# Fitting a nanobody to a bacterial LuxR-type helix-turn-helix protein

How can a binder cover an oily surface while also satisfying the polar groups around it? That is the problem posed by this site on a bacterial HTH luxR-type domain-containing protein. Its helices mix hydrophobic and charged side chains, and neighbouring loops present serines, acids and backbone groups.

The binder is a 116-residue nanobody with three variable loops, CDR1, CDR2 and CDR3. All structures and outcomes here are a model's predictions, plausible but never checked by measurement.

Target sequence: MSQPTDPDRFLAQLEQHKGILYTVANAYCQRREDRGDLIQEMVVELWRAYPSFDGRAAFSTFMHRIAVNVAISVFRGESRRIRDALPIEEFGMDLAAADRVRDADSDDLHALHQLISRLDETNRALILLYLEGYGQDDIAEMIGLTATNVATRINRIKQRLQRDYAASEDFA

Starting nanobody: QVQLQESGGGLVQAGGSLRLSCAASGNLSSFYYVGWYRQAPGKEREFVAGILIFLTRYADSVKGRFTISRDNAKNTVYLQMNSLKPEDTAVYYCAAREADTNTLYWGQGTQVTVSS

The predicted pose of the binder on its target:
């Protein structure tokens, strides 16, 4: 698969798939400022990792992997803050677009996101990837866990979400 | 554009069972939410049962008696209603929300009448 020779290729792929970044950032950050910071870190890491993207997986899979691992790292306090990073607007991103994605959720989908937000950072990534349709082997590779560990954790997450959802009174 | 069509309603004696079906004209697998609602004469429409992705929920009044399910291959949502009571008498509506548009679609309704 081709490697990027200039930023135009990266920007085109980013524009096509940027909704992934918005979805992940909305799941990890409730404050608008924190979402902006997280999106910025995701884009910087995507750009840094892009030369290593060999095209064996879809670009959307590459983007999901980077987005969730950046989110986990930031949540744990393990990521370096990027003080001199370029504005996300140079990559076609903005917080208004991220807000529109979040605001477009139905009440029932919002309720699900609230339940997911109660999970720890790793379990949140696992369930997000599961909901995107990734198999346990793919999720294991993306997160750096064994396939058996992923399967066990996802089963427990689903059981927890089912209990919490069944008890909820605010479902439309 | 998607259309939902309910069927399976009718008259049944208390203690009996009915199975409602809701056929979707589009690809049901693109819907992240499916649900059943009901409206008795002079009352507001109320939630009966729903599936949000893989999560199920039931109104307290029907827990243990009703079961919602979906069969994406048949583009159909079901409501199995057991141990029916006269207070279950209502028009039952199917609803589904599409992932791409977030549009909530409604069926036309099917009448369920439970006699004593």

Residues are numbered sequentially along each chain, without an antibody numbering scheme. Every replacement is in the nanobody, and each trial is made from and compared with the current lead, the best design so far.

## Trial 1: Y32F and R97H

Q: Would swapping the starting design for the Y32F and R97H variant improve predicted binding?

A: No, it is a setback. In the starting design, Y32 of CDR1 hydrogen-bonds to target S106 and rests against target L109, while R97 of CDR3 also touches S106. Phenylalanine lacks tyrosine's hydroxyl, and histidine is shorter than arginine and usually neutral. The model cannot place the variant reliably, so its contacts are unknown, and either replacement could be responsible.

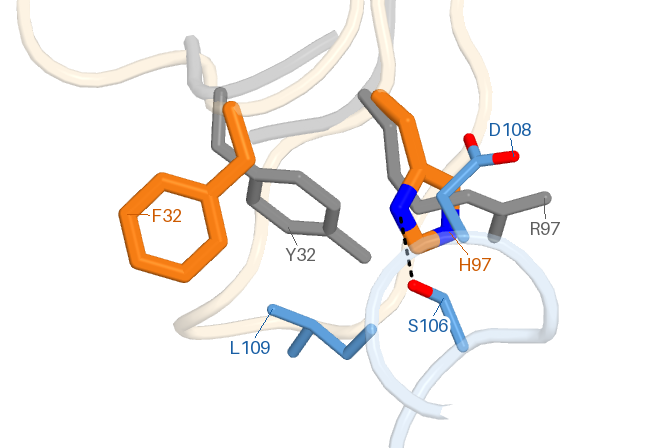
Y32F and R97H near target S106, D108 and L109, with old side chains in gray, new ones in orange and target residues in blue. The close-ups each come from a single predicted structure, whose polar contacts are dashed; the description keeps to bonds found in a majority of the models.

## Trial 2: R97Y

Q: Is R97Y expected to be a help, a hindrance or neither?

A: A hindrance. The nanobody's R97 lies against target S106, near the acidic D108. Tyrosine exchanges a flexible, positive side chain for a stiff, neutral ring, and no dependable binding arrangement emerges. This patch may need arginine's charge or reach.

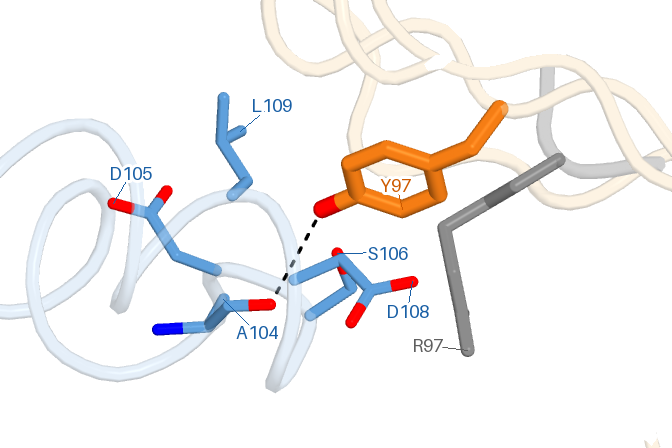
R97Y beside target residues A104 to S106, D108 and L109.

## Trial 3: R57V

Q: Is modelled binding preserved, improved or reduced following R57V?

A: Reduced. R57 in CDR2 lies along the target's Y165, A166 and F171, and hydrogen-bonds to both the side chain and backbone of its S168. The variant's position is uncertain, but valine is short and has no side-chain donor, so it probably cannot engage this C-terminal tail.

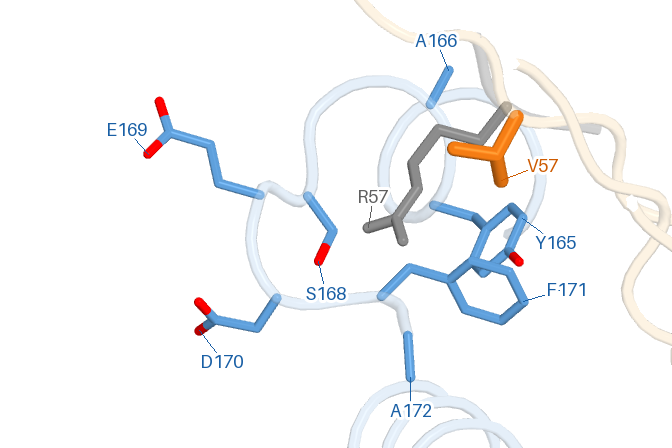
R57V laid onto the earlier design's pose, near target Y165, S168 and F171.

## Trial 4: R57G and R97V

Q: With R57G and R97V, would the nanobody be expected to hold the target more firmly?

A: No, less firmly. Glycine removes the side chain that reaches target Y165, S168 and F171, while valine shortens the one touching target S106. Two positive charges disappear from a binder facing acidic loops. That may be why the model finds no convincing fit, though the two effects cannot be separated.

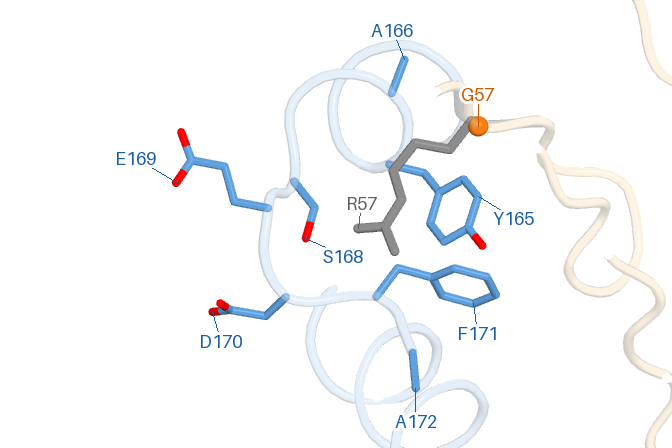
R57G overlaid on the earlier design's pose, with target Y165, S168, D170 and F171.

## Trial 5: L52H and R57W

Q: Does combining L52H with R57W raise predicted binding?

A: It doesn't; it lowers it. L52 in CDR2 sits against target D108 and Y165, and histidine puts a polar ring in its place. Tryptophan at nanobody position 57 offers surface area, but lacks arginine's flexible, charged tip for target S168. With the complex poorly defined, either change could be the cause.

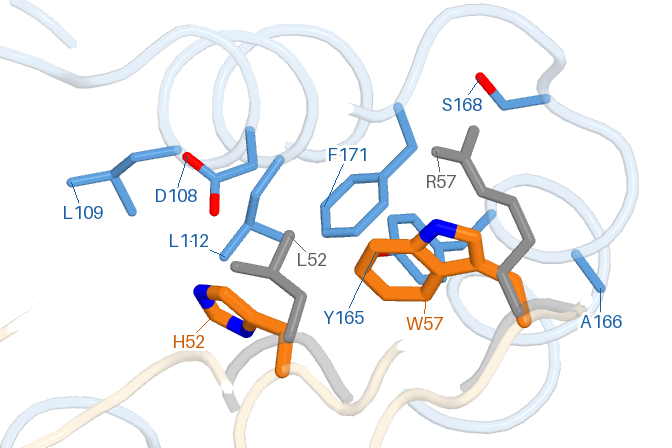
L52H and R57W superimposed on the earlier design's pose, near target D108, Y165, S168 and F171.

## Trial 6: F54Q

Q: Would leaving F54Q off a test panel mean missing a better binder?

A: No, predicted binding declines. F54 in CDR2 nestles against the target's Y130, L131 and K158, whose long carbon chain can also support a ring. Glutamine leaves the docking uncertain, probably because a polar amide is a poor substitute for an aromatic face on this largely hydrophobic patch.

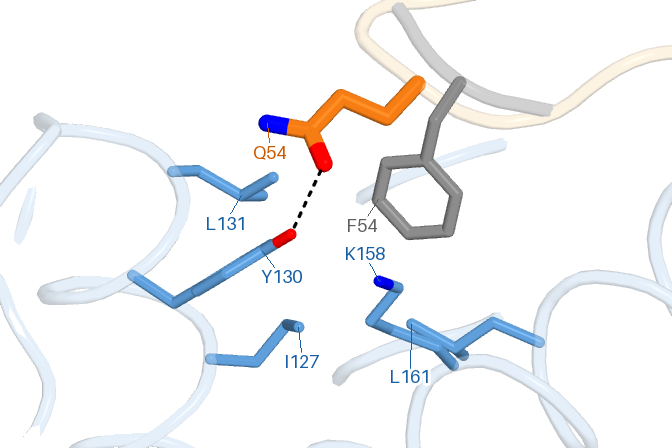
F54Q among target I127, Y130, L131, K158 and L161.

## Trial 7: L52F

Q: Would adopting L52F improve on the current lead in the model?

A: No, it is a step back. Phenylalanine keeps the nanobody position hydrophobic, yet leucine's fit against target D108 and Y165 gives way to an unresolved complex. The space may be too tight, or wrongly shaped, for a ring.

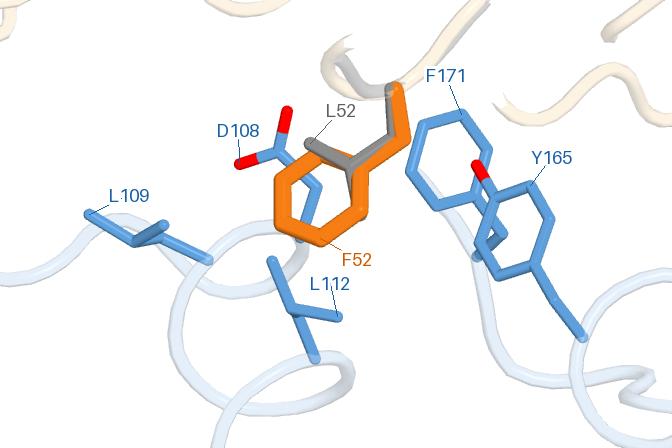
L52F placed on the earlier design's pose, near target D108, L109, L112 and Y165.

## Trial 8: R57K

Q: What is the model's verdict on R57K: help, hindrance or neither?

A: A help. Like arginine, the nanobody's new lysine lies along target Y165 and F171 and hydrogen-bonds to the side chain and backbone of S168. It loses touch with target A166 but adds a hydrogen bond to the backbone of D170. Length and charge are largely retained, and the compact tip may fit better among the tail's backbone oxygens. R57K is carried forward in the current lead.

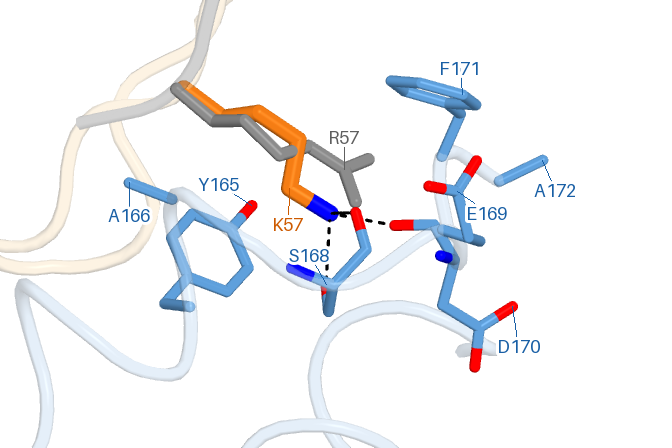
R57K beside target Y165, A166 and the stretch from S168 to A172.

## Trial 9: Y33N and N102Q

Q: Do Y33N and N102Q together preserve, improve or reduce computed binding?

A: They roughly preserve it. In CDR1, Y33's packing against target D108 becomes a hydrogen bond from asparagine. In CDR3, N102's hydrogen bond to the backbone of target A104 is lost, and glutamine only grazes target S106 and L109. The nanobody's R97 also leaves S106. Gains and losses may cancel, and neither replacement is kept.

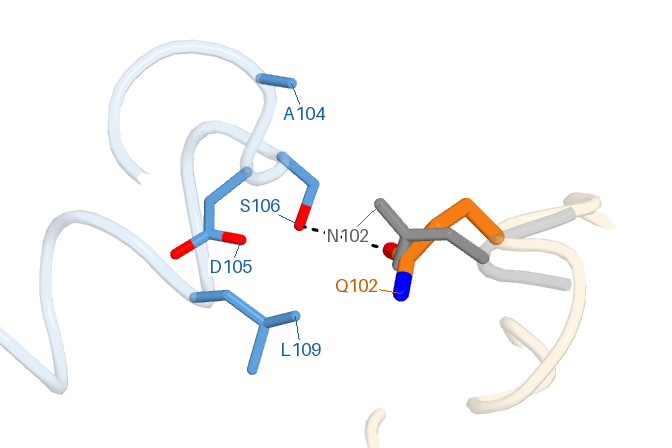
N102Q near target A104, D105, S106 and L109.

## Trial 10: R97Y

Q: Would the current lead, now carrying K57, be expected to grip more firmly with R97Y?

A: No, far less firmly. The nanobody again gives up the arginine that touches target S106, and again cannot be positioned with confidence. Seeing this with either arginine or lysine at nanobody position 57 strengthens the inference that a neutral ring does not suit position 97.

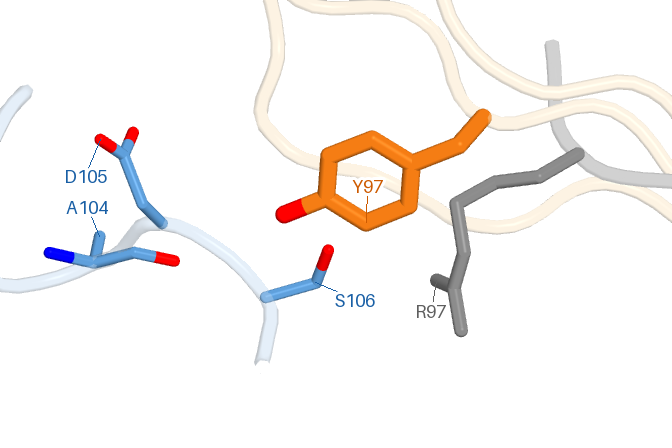
R97Y next to target A104, D105 and S106.

## Trial 11: L55W

Q: Does L55W raise binding in the model?

A: It doesn't; it lowers it sharply. L55 in CDR2 fits against L161, Q162 and Y165 along one face of a target helix. With tryptophan, no trustworthy arrangement is found. Its broad, rigid ring probably cannot occupy the space that leucine fills.

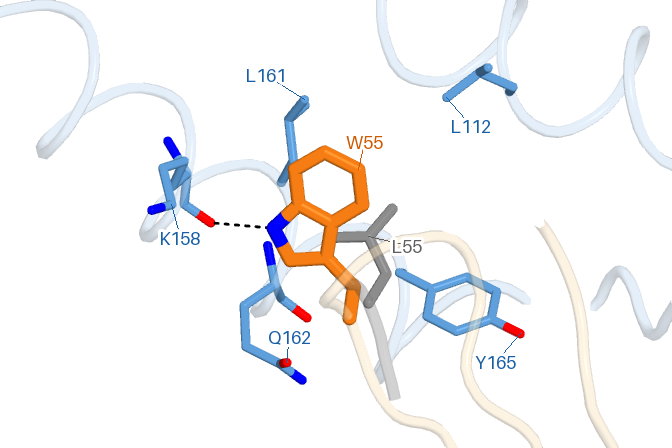
L55W among target L112, K158, L161, Q162 and Y165.

## Trial 12: K57N and N102G

Q: If the K57N and N102G variant were dropped, would a better binder be overlooked?

A: No, predicted binding falls steeply. Asparagine can form hydrogen bonds, but it is shorter than the nanobody's K57 and uncharged, so it may fall short of target S168 and D170. Glycine removes the CDR3 side chain that bonds to target A104 and could loosen the loop. The complex is too uncertain to show which matters more.

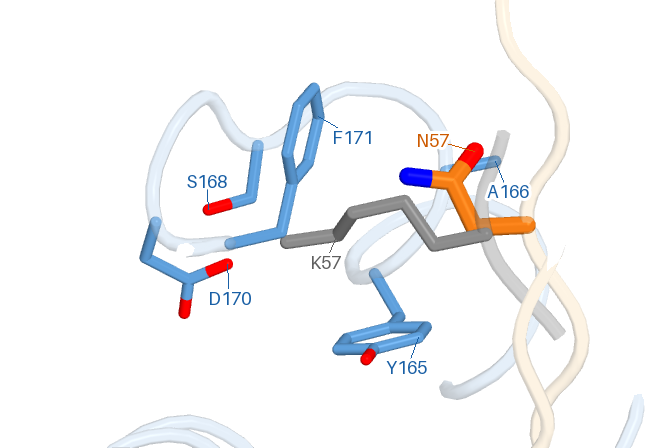
K57N near target Y165, A166, S168, D170 and F171.

## Trial 13: L52I

Q: Would switching to the L52I variant improve predicted binding?

A: No, it is a major setback. Isoleucine matches leucine in size and hydrophobicity but branches closer to the backbone. The nanobody's fit against target D108 and Y165 is no longer reliably reproduced. Together with the phenylalanine result, this suggests that position 52 depends on leucine's particular shape.

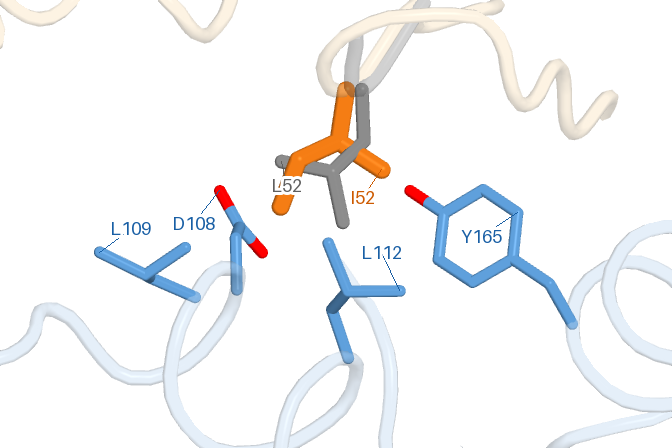
L52I beside target D108, L109, L112 and Y165.

## Trial 14: L55I

Q: Is L55I predicted to help, hinder or do neither?

A: It hinders, and greatly. The nanobody's leucine meets target L161, Q162 and Y165, whereas its isomer yields no clear placement. Extra bulk cannot be the explanation here, so both this and the tryptophan result point toward shape. Branching near the backbone might also disturb the CDR2 turn.

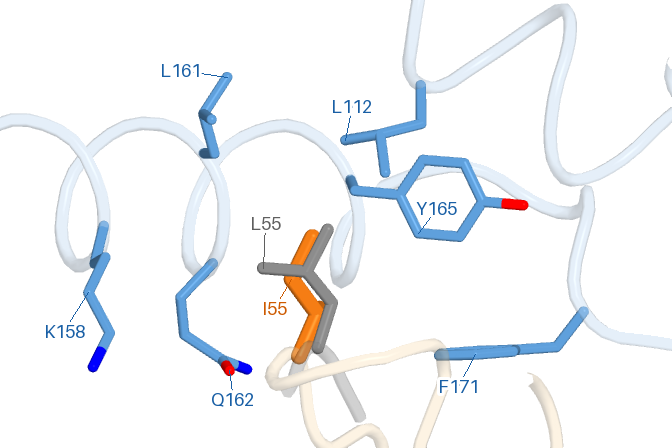
L55I with target L112, L161, Q162, Y165 and nearby residues.

## Trial 15: R97I

Q: After R97I, is predicted binding preserved, improved or reduced?

A: Greatly reduced. Isoleucine brings a short, oily side chain to the place where the nanobody's arginine meets target S106, and the model cannot settle on a complex. Tyrosine and isoleucine differ in shape but both lack a long, charged arm, which is plausibly what this acidic neighbourhood favors.

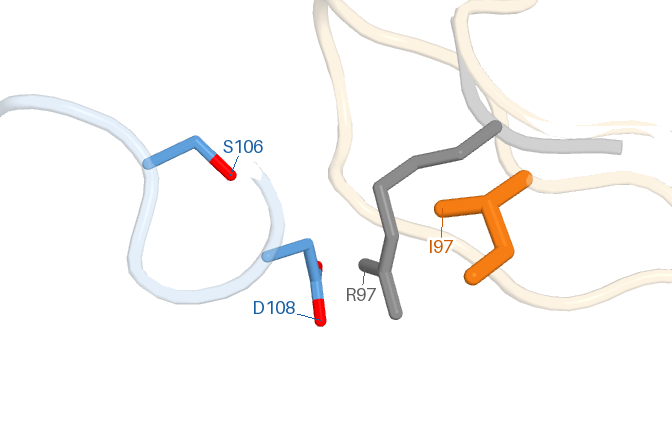
R97I near target S106 and D108.

## Trial 16: I53F and A99S

Q: Given I53F and A99S, would the modelled nanobody hold on more firmly?

A: Yes, more firmly. I53 in CDR2 touches only target L131, whereas phenylalanine also reaches L109 and L112. Around it, the nanobody's L52 and L55 gain contact with target L112, and its F54 with target I127, although its Y32 loses the hydrogen bond to target S106.

Position 99 in CDR3 makes no lasting contact as either alanine or serine. Fuller hydrophobic packing is a plausible explanation, but neither replacement is tested alone. Both pass into the current lead.

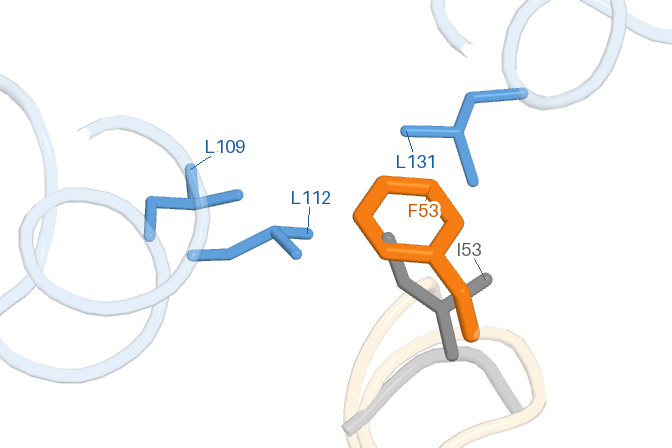
I53F against target L109, L112 and L131.

## Trial 17: Y32N

Q: Does Y32N raise predicted binding?

A: It does. The nanobody's tyrosine rests on target L109, while asparagine hardly brushes it, and the nanobody's F53 also loses that contact. However, its R97 now lies against L109, hydrogen-bonds to target S106 and forms a salt bridge with target D108. The smaller residue seems to help indirectly, by giving arginine room to reach its partners. Y32N joins the current lead.

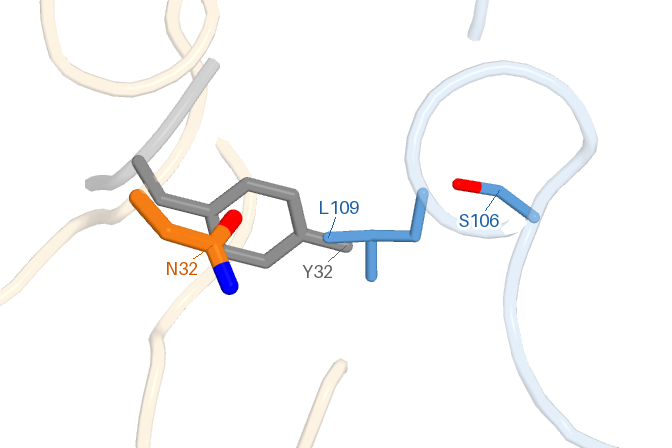
Y32N near target S106 and L109.

## Trial 18: N32H and F53I

Q: Would passing over the N32H and F53I variant mean losing a better binder?

A: No, its predicted binding is far weaker. Histidine in CDR1 gains a hydrogen bond to target S106 and packs against L109. The nanobody's Y33 and R97 also pick up packing against target D108 and S106, respectively.

In CDR2, however, isoleucine keeps target L131 but loses L112, and the neighbouring F54 parts from target I127, Y130 and L131. Lost hydrophobic packing may outweigh the gains, though the replacements are not separated. Neither is kept.

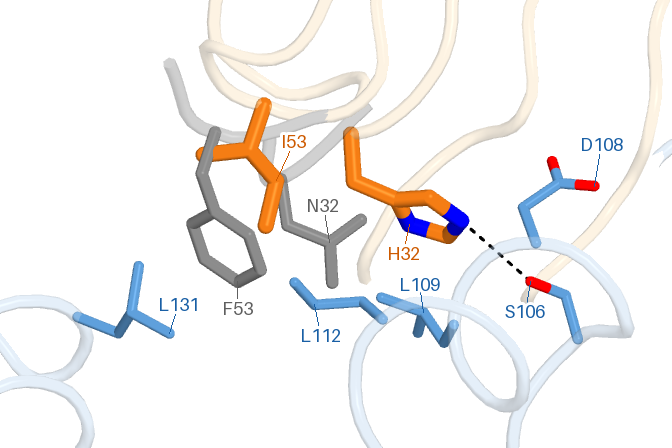
N32H and F53I with target S106, D108, L109, L112 and L131.

## The resulting design

The best design overall comes from trial 17 and carries Y32N, I53F, R57K and A99S. It is predicted to bind far better than the starting nanobody, and its interface is modelled with confidence.

Final nanobody: QVQLQESGGGLVQAGGSLRLSCAASGNLSSFNYVGWYRQAPGKEREFVAGILFFLTKYADSVKGRFTISRDNAKNTVYLQMNSLKPEDTAVYYCAARESDTNTLYWGQGTQVTVSS

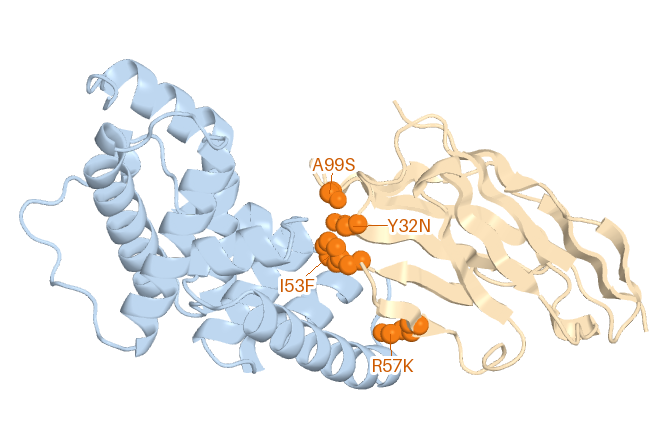
The whole final complex, with the target in pale blue, the nanobody in pale orange and side chains that differ from the start as orange spheres.

## What this target wants from a binder

The predictions favor a closely fitted hydrophobic CDR2. Leucines at nanobody positions 52 and 55 both meet target L112 and Y165. Phenylalanine at 53 covers target L112 and L131, although its benefit is seen only alongside A99S. Phenylalanine at 54 lies against target I127, Y130, L131, K158 and L161.

Around this core, they favor long, positive side chains: lysine at nanobody position 57 for the target's tail at S168 and D170, and arginine at 97 for its S106 and D108. A small residue at 32, here asparagine, appears to leave that arginine room.

The nanobody's Y33, Y37 and F47 meet the target's final residues, F171 and A172, and the backbone of its T56 hydrogen-bonds to target Q162. None of these positions is tested alone.

The predictions argue against short or uncharged side chains at 57 and 97, a polar residue like glutamine in place of F54, and rings or even isoleucine in place of L52 or L55.